The surface that the binder covered ran along a helix of the target, through a short turn and onto the adjoining strand, offering a mix of charged side chains, small hydrophobic patches and exposed backbone. The target was an ABM domain-containing protein from Pseudomonadota, and the binder was a helical minibinder of 94 residues. All structures and binding effects described here were predicted by computation, not measured.

Target sequence: MSKINQTVNGGSVFRVDKFVVPAGAREEILAKVRTTHELLRLQHGFVQDFLLEQFSGPGEFNLVTIVEWESQAAVDNVVPIVKAAHERIAFNPQETIARLGVRADIANYQRVPGL

Starting binder sequence: SEDEELAREFLAAVFGIGSKLLDKLGDVNDPDFERRFKEALKRKLPYLSDDLIDRALDIMRRYFERYGEDLFYNSRFFRDMRRLFEDFLRELRR

A model of the two together, with the target as the first chain:
């Protein structure tokens, strides 16, 4: 059974979303990413974000978004805020990525201690 | 292709219905989850067999045990669910 890796210290938590985006879905996915990140940038505990599109190399994921949060608590607090915002505009991200054929690989990361 | 469109339709229904019910009920293992998921999925895609829907629920339960609500963002979950549907289509056309 998998193990839950806990935050090692009070350092930043990075939410990293990796996507395999079909060519026909690019514009719609980027529009949704833009709208969501505009909201995230206003939230308490937000540090910075990176919205990265693959331009070369054999890597599988052609779109990667990264959000740095001050703490796990900041991440936990933002989840219901984003859910509520999405509900207000009738946006279900899970259904949308599946409908568009987008495959997601999402997890939280922290700096490797000492590096 | 037509199979690609059908697969996207199936996955959108599973992810959409599944995520909404999980938001409401909190647990894929809740007996109301199974009942409502099956009813909603059959209503949306009447051609799906009971066996397919039961297997989709089994996949959801396995990934929920490990990932909770984040199960829908796991790339292996997506691929397992898509493979399940592709196998169903092959059997349907046999």
């Amino acid at each position: 059974m998998s193990k839950i890796n806990q935050t090692v210290n009070g350092g930043s938590v990075f939410r990293v979303d990796k996507f395999v985006v079909p060519a026909g879905a690019r514009e719609e996915i980027l529009a949704k990413v833009r709208t969501t990140h505009e909201l995230l940038r206003l939230q308490h505990g937000f540090v910075q974000d990176f919205l990265l599109e693959q331009f070369s190399g054999p890597g599988e994921f052609n779109l990667v978004t990264i959000v740095e949060w001050e703490s796990q608590a900041a991440v936990d607090n933002v989840v219901p805020i984003v859910k509520a915002a999405h509900e207000r505009i009738a946006f279900n991200p899970q259904e949308t990525i599946a409908r568009l054929g987008v495959r997601a690989d999402i997890a939280n990361y922290q700096r490797v201690p000492g590096l | 292709s037509e199979d690609e469109e059908l697969a996207r339709e199936f996955l959108a229904a599973v992810f959409g219905i599944g995520s909404k019910l999980l938001d409401k009920l909190g647990d894929v293992n809740d007996p109301d989850f199974e009942r409502r998921f099956k009813e909603a999925l059959k209503r949306k895609l009447p051609y799906l067999s009971d066996d397919l829907i039961d297997r989709a629920l089994d996949i959801m339960r396995r990934y929920f045990e490990r990932y909770g609500e984040d199960l829908f963002y796991n790339s292996r979950f997506f691929r397992d669910m898509r493979r399940l549907f592709e196998d169903f289509l092959r059997e349907l056309r046999r």

In the starting model, the binder's first helix laid R8, A12, F15 and S19 along the target from N92 to G101. A binder loop set F72 and Y73 against target Q94, while S75, F78 and R79 of the fourth helix met the target strand around R103. Binder D23 and E69 both formed salt bridges with target K83.

The first step, A7V+F78Q, ranked better than the starting design. Binder F78 had rested against target V102 and R103; the glutamine kept the R103 contact and hydrogen-bonded to the backbone of V102. Binder S75 lost its hydrogen bond to target R103, and binder R79 moved away from that like charge. An amide may suit exposed backbone better than a phenyl ring does, but V7 could also have contributed, although position 7 had no steady target contact. Both substitutions were carried forward.

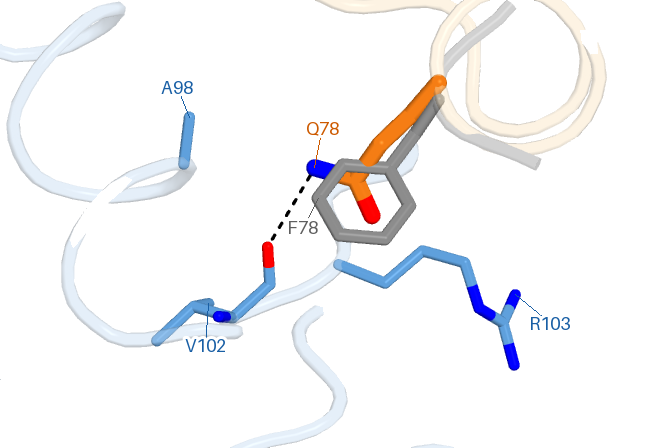
Binder F78Q near target A98, V102 and R103, with the old side chain gray, the new one orange and target residues blue. Only one of the repeated predictions is pictured each time, with dashes for its possible hydrogen bonds; the text follows the consensus of the predictions, so the two can differ.

F15V, made on this new best design, was predicted to bind far worse and was dropped. Binder F15 had lain against Q94 and A98 of the target helix. Valine still reached both, and E95 too, but binder S19 lost its contact with target Q94, Y73 its hydrogen bond to the same residue, and R8 its contact with target R99. A short, branched side chain probably could not support the surrounding interface as the broad ring had.

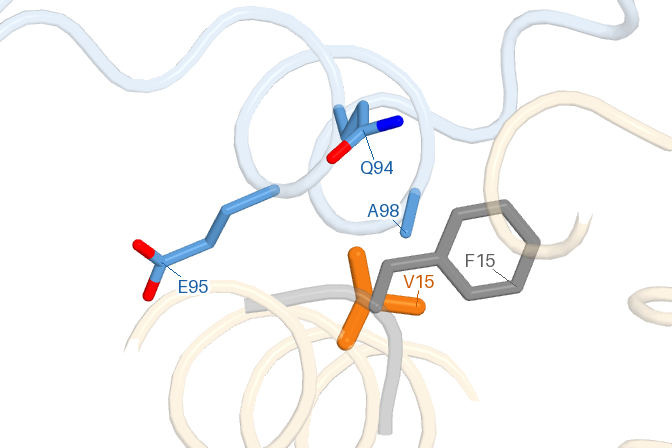
Binder F15V beside target Q94, E95 and A98.

With R66I, in the binder's third helix, the ranking was essentially unchanged. The arginine had only grazed target I4, and the isoleucine leaned on target M1. Contact with the tip of the target chain seemed to be worth little, and R66 stayed.

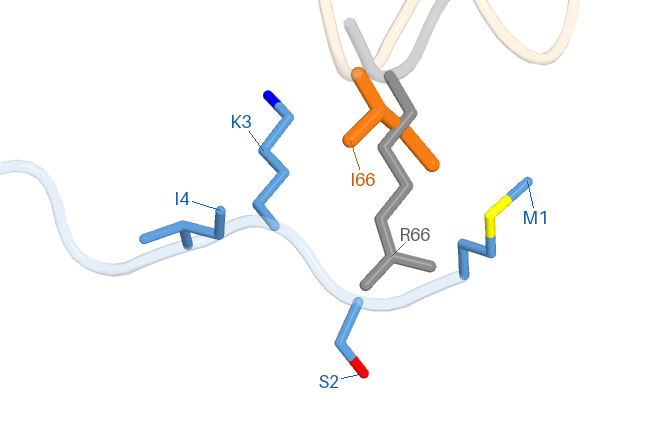
Binder R66I with target M1, S2, K3 and I4.

F15Y was predicted to be tolerated, without any gain, so F15 was retained. Tyrosine met target Q94 and A98 just as phenylalanine had. Set beside the valine result, this suggested that the aromatic ring was the useful feature and the hydroxyl was incidental.

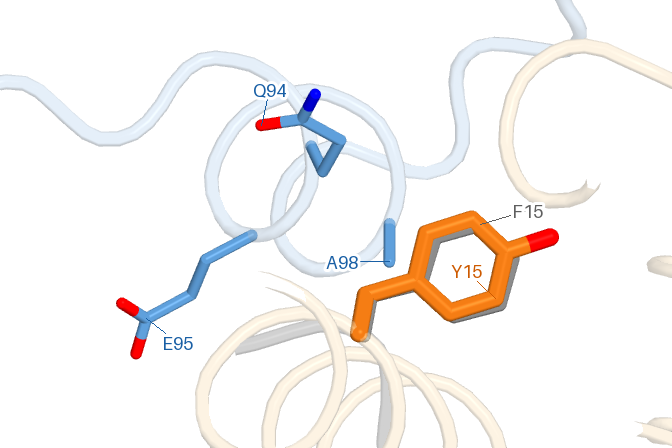
Binder F15Y beside target Q94, E95 and A98.

The next step, K20R in the first helix, came out level with the best design so far and was not adopted. The lysine had scarcely reached target N92, whereas the arginine formed a salt bridge with target E95. Surface ion pairs often repay little more than the cost of displacing water and fixing flexible side chains, which may have been the case here.

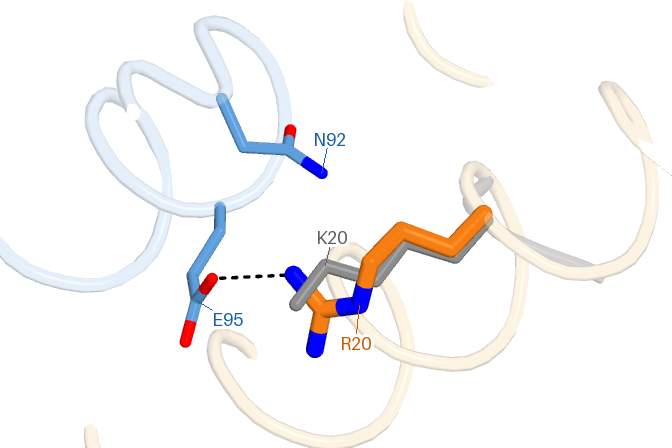
Binder K20R near target N92 and E95.

R8W+Y73N ranked far worse and was discarded. Binder R8 had stretched along target R99, L100 and G101, hydrogen-bonding to the L100 backbone, but tryptophan touched only G101. In the binder loop, N73 kept the contact and backbone hydrogen bond with target I106 but lost the tyrosine's packing and hydrogen bond with target Q94. Both sites gave up contacts, so the loss could not be assigned to either alone.

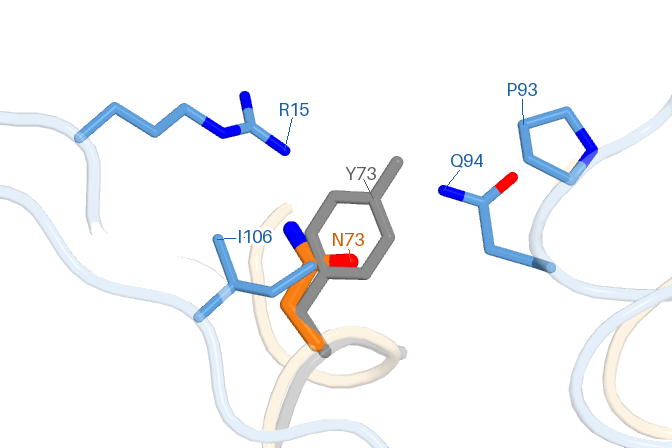
Binder Y73N with target R15, P93, Q94 and I106.

The pair R8W+A12Y fell far behind in the prediction and was also discarded. The variant could not be placed reliably on the target, so there were no new contacts to interpret. Binder A12 had sat close against target R99, one helical turn from binder R8, and two bulky rings on that face may simply have been too much to accommodate.

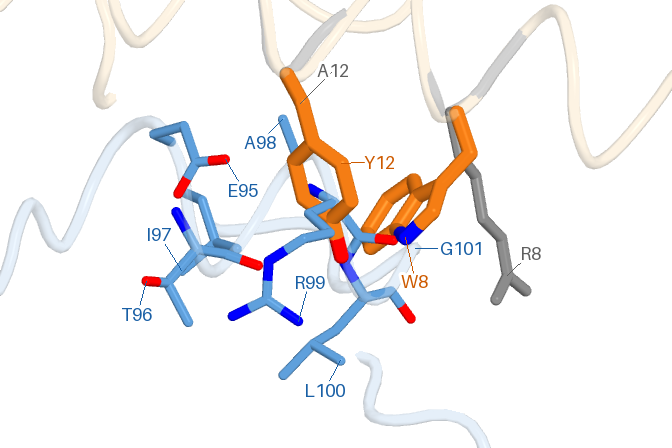
Binder R8W+A12Y laid onto the earlier design's pose, with target E95 through G101.

F15L+D70N was predicted to be very damaging, and neither substitution was kept. Binder L15 held on to target Q94 but no longer reached A98, while loop position 70 had no steady target contact in either form. Farther away, the hydrogen bonds from binder Y73 and Q78 to the target backbone disappeared, as did the contact between binder S75 and target R103. This fitted a need for a ring at position 15, although D70N may have played a part.

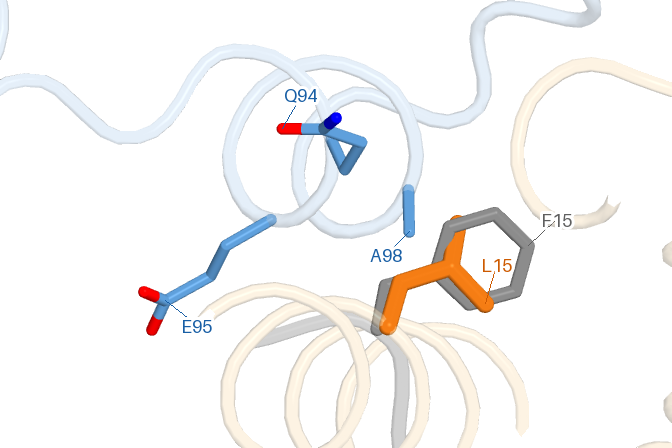
Binder F15L beside target Q94, E95 and A98.

On its own, A12G ranked worse, so alanine remained. Its methyl group had rested on target R99, whereas glycine made only glancing contact with target E95, A98 and R99. Glycine also tends to destabilize helices, so lost packing and a looser first helix were both plausible causes.

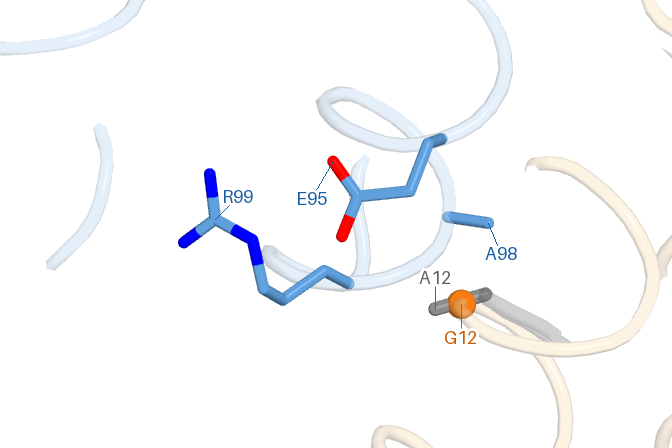
Binder A12G near target E95, A98 and R99.

A12R+G16Y came out far behind the best design so far and was set aside. Binder R12 gained a salt bridge with target E95 but brought its positive charge close to target R99. Binder Y16 pressed against target N92 and E95, which the glycine had only brushed. Meanwhile binder R8 lost target R99 and L100, and binder R79 again approached the like charge of target R103. The larger side chains probably disturbed a close fit between the helices, despite adding contacts of their own.

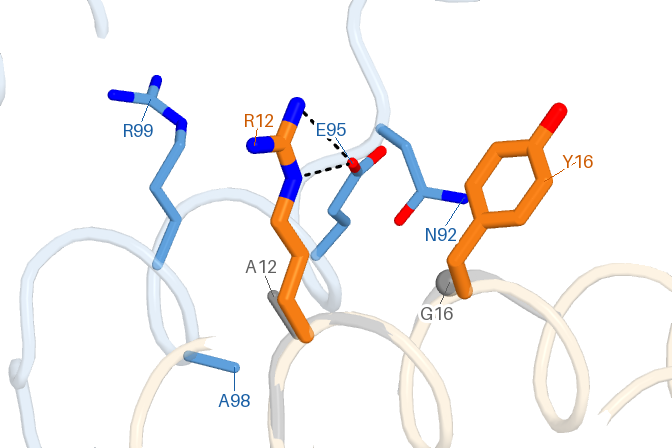
Binder A12R+G16Y with target N92, E95, A98 and R99.

In the binder loop, F72W+Y73F was predicted to be advantageous and became the best design so far. W72 lay against target Q94, as F72 had. F73 gave up the tyrosine's hydrogen bond to Q94, but kept its packing with target Q94 and I106 and its backbone hydrogen bond to I106, and added contact with target I97. A plain phenyl ring may suit the two isoleucines better, and tryptophan may cover Q94 more fully, but neither substitution was tested alone.

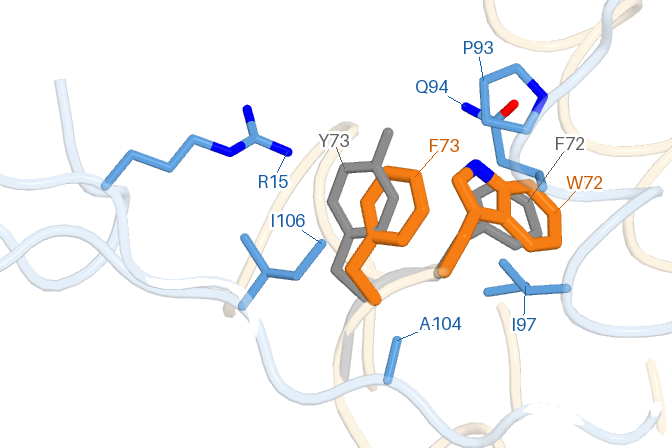
Binder F72W+Y73F with target R15, P93, Q94, I97, A104 and I106.

S75P ranked better still and was carried forward. The serine, in the binder's fourth helix, had touched target R103 and made a backbone hydrogen bond with target A104. Proline, which has no backbone amide hydrogen to donate, lost both interactions and settled against target D105. Its ring may have fitted the strand well, or its rigidity may have steadied the helix where it emerged from the binding loop.

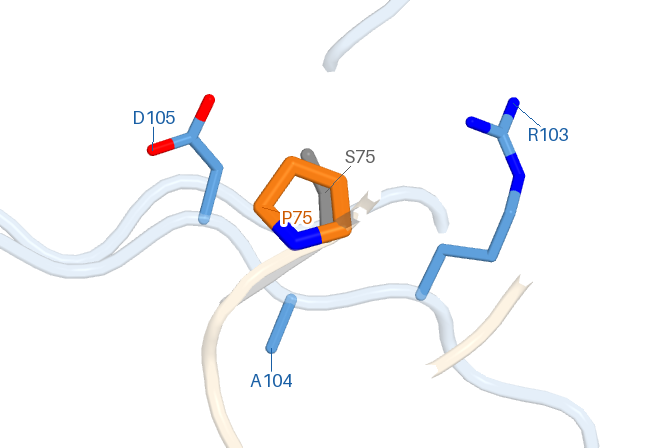
Binder S75P beside target R103, A104 and D105.

R8H+F15L was predicted to bind much worse and was rejected. Binder H8 kept target R99 and G101 but lost L100, and L15 again fell short of target A98. Binder F73 picked up target P93 but lost its backbone hydrogen bond to I106, while binder A12 and P75 parted from target E95 and D105, respectively. Both leucine variants had thus broken the same distant hydrogen bond, which pointed toward F15L without isolating it.

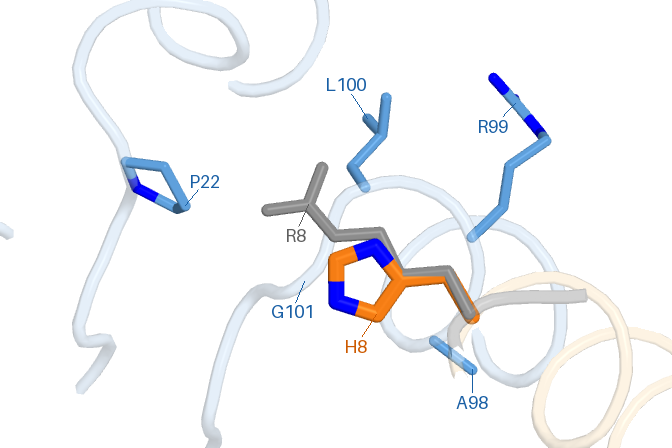
Binder R8H with target P22, A98, R99, L100 and G101.

The single substitution L71F came out ahead in the prediction and joined the best design so far. Neither side chain made steady contact with the target, so the contacts did not explain the gain. One possibility was that phenylalanine supported the binder loop that presented W72 and F73.

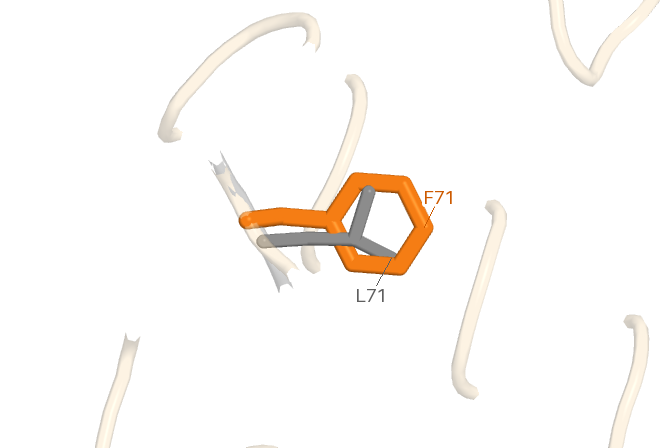
Binder L71F, with no target residue close enough to be drawn.

For L11E+E69G, the ranking was far worse, and the pair was dropped. Binder L11, in the first helix, had only skimmed target A98; glutamate formed a salt bridge with target R103. Glycine at loop position 69 removed the salt bridge to target K83. In addition, binder R82 came near the like charge of target R103, and binder Q78 lost its packing with target A104. The missing K83 pairing, a more flexible loop or a charge replacing a leucine that supported the fold could each have been responsible.

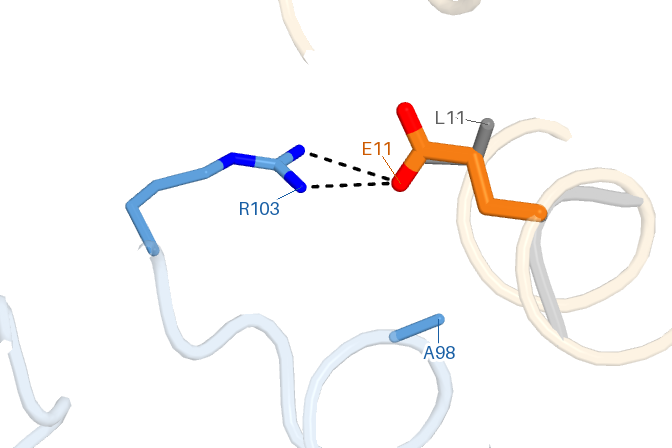
Binder L11E near target A98 and R103.

E69D+P75A was predicted to be damaging and was not kept. Binder D69 preserved the negative charge but, being one methylene shorter, apparently could not reach target K83. Binder A75 lost the proline's contact with target D105 and only brushed A104, and binder D23 ended up near the like charge of target E87. Either substitution could have accounted for the decline.

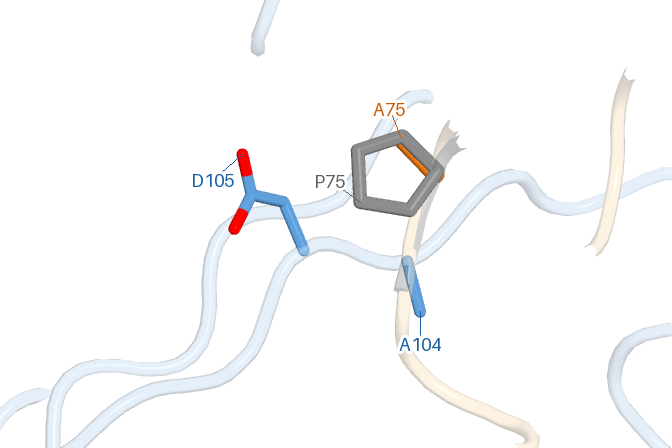
Binder P75A beside target A104 and D105.

P75H ranked worse than the best design so far, leaving proline in place. Histidine touched target D105 and restored the backbone hydrogen bond with target A104; elsewhere, binder F73 gained target P93 and binder R8 lost target G101. Serine and histidine both made the A104 bond and both trailed proline, which suggested that proline's shape or rigidity mattered more than that bond.

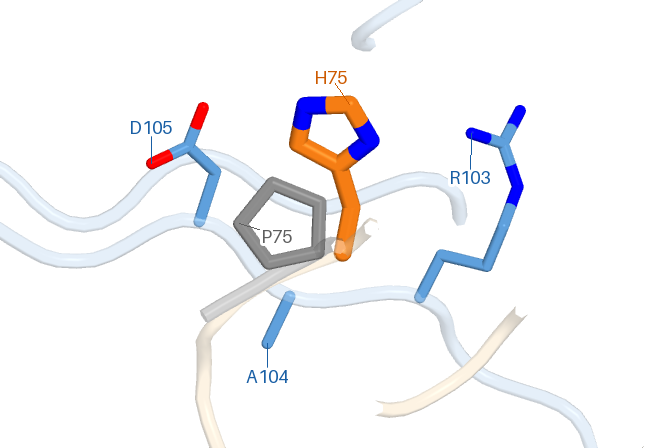
Binder P75H beside target R103, A104 and D105.

The prediction hardly moved with F73W, and F73 was retained. Tryptophan preserved the contacts with target Q94, I97 and I106, including the backbone hydrogen bond, and extended to target P93. The site appeared to have room for a larger ring without rewarding it.

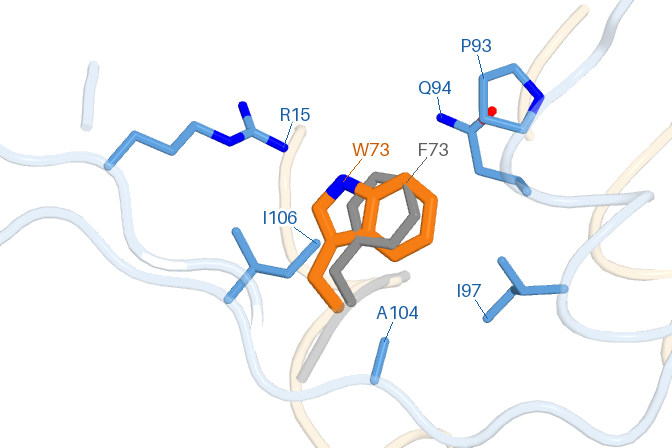
Binder F73W with target R15, P93, Q94, I97, A104 and I106.

R8L ranked about the same as the best design so far and was not adopted. Binder R8 had by then been lying against target L100 and G101. Leucine touched only G101, while binder Y67 gained a contact with target I4. The arginine's charge therefore seemed dispensable, and the earlier losses with R8W and R8H may have arisen from their partner substitutions or from a poor fit of rings at this position.

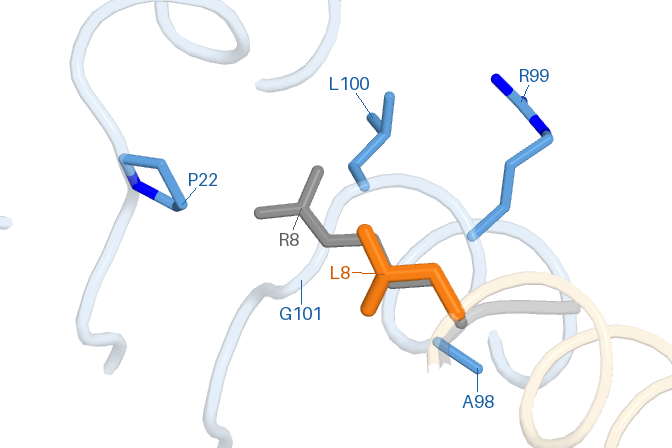
Binder R8L with target P22, A98, R99, L100 and G101.

The best design overall carried A7V+L71F+F72W+Y73F+S75P+F78Q. It ranked far better than the starting design, and its interface was predicted with confidence. In this model, binder Q78 lay against target A104 and hydrogen-bonded to its backbone instead of that of V102.

Final binder sequence: SEDEELVREFLAAVFGIGSKLLDKLGDVNDPDFERRFKEALKRKLPYLSDDLIDRALDIMRRYFERYGEDFWFNPRFQRDMRRLFEDFLRELRR

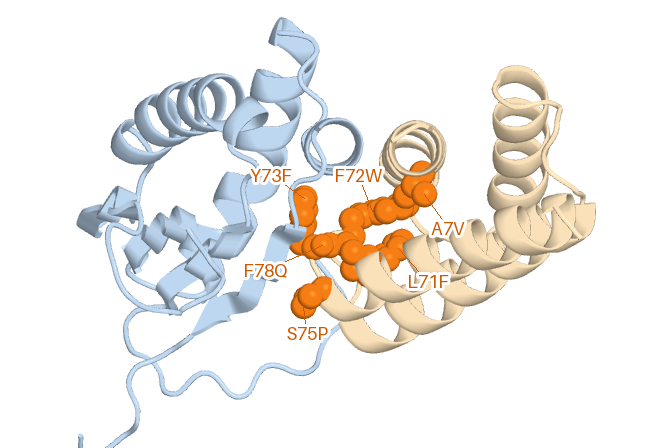
The whole final complex, with the target pale blue, the binder pale orange and the side chains that differ from the start as orange spheres.

Against the target helix, the predictions favored an aromatic ring at binder position 15, phenylalanine or tyrosine, spanning target Q94 and A98, with alanine at binder position 12 beside target R99. In the binder loop they favored aromatic residues at 71 to 73, with W72 on target Q94 and phenylalanine or tryptophan at 73 meeting target I97 and I106. Along the target strand they favored proline at binder position 75 and, tested only together with V7, a glutamine at 78 able to bond to the backbone. The best design also kept binder S19 bonded to target N92, and binder D23 and E69 paired with target K83.

The changes to avoid, by these predictions, were smaller aliphatic residues at binder position 15, glycine at 12 and replacement of P75. Evidence from paired substitutions also argued against bulk at 12 and 16, a charge at 11, a small polar residue at 73 and a shorter side chain at 69. Extra contacts at the margins, even a new salt bridge, brought no predicted advantage by themselves.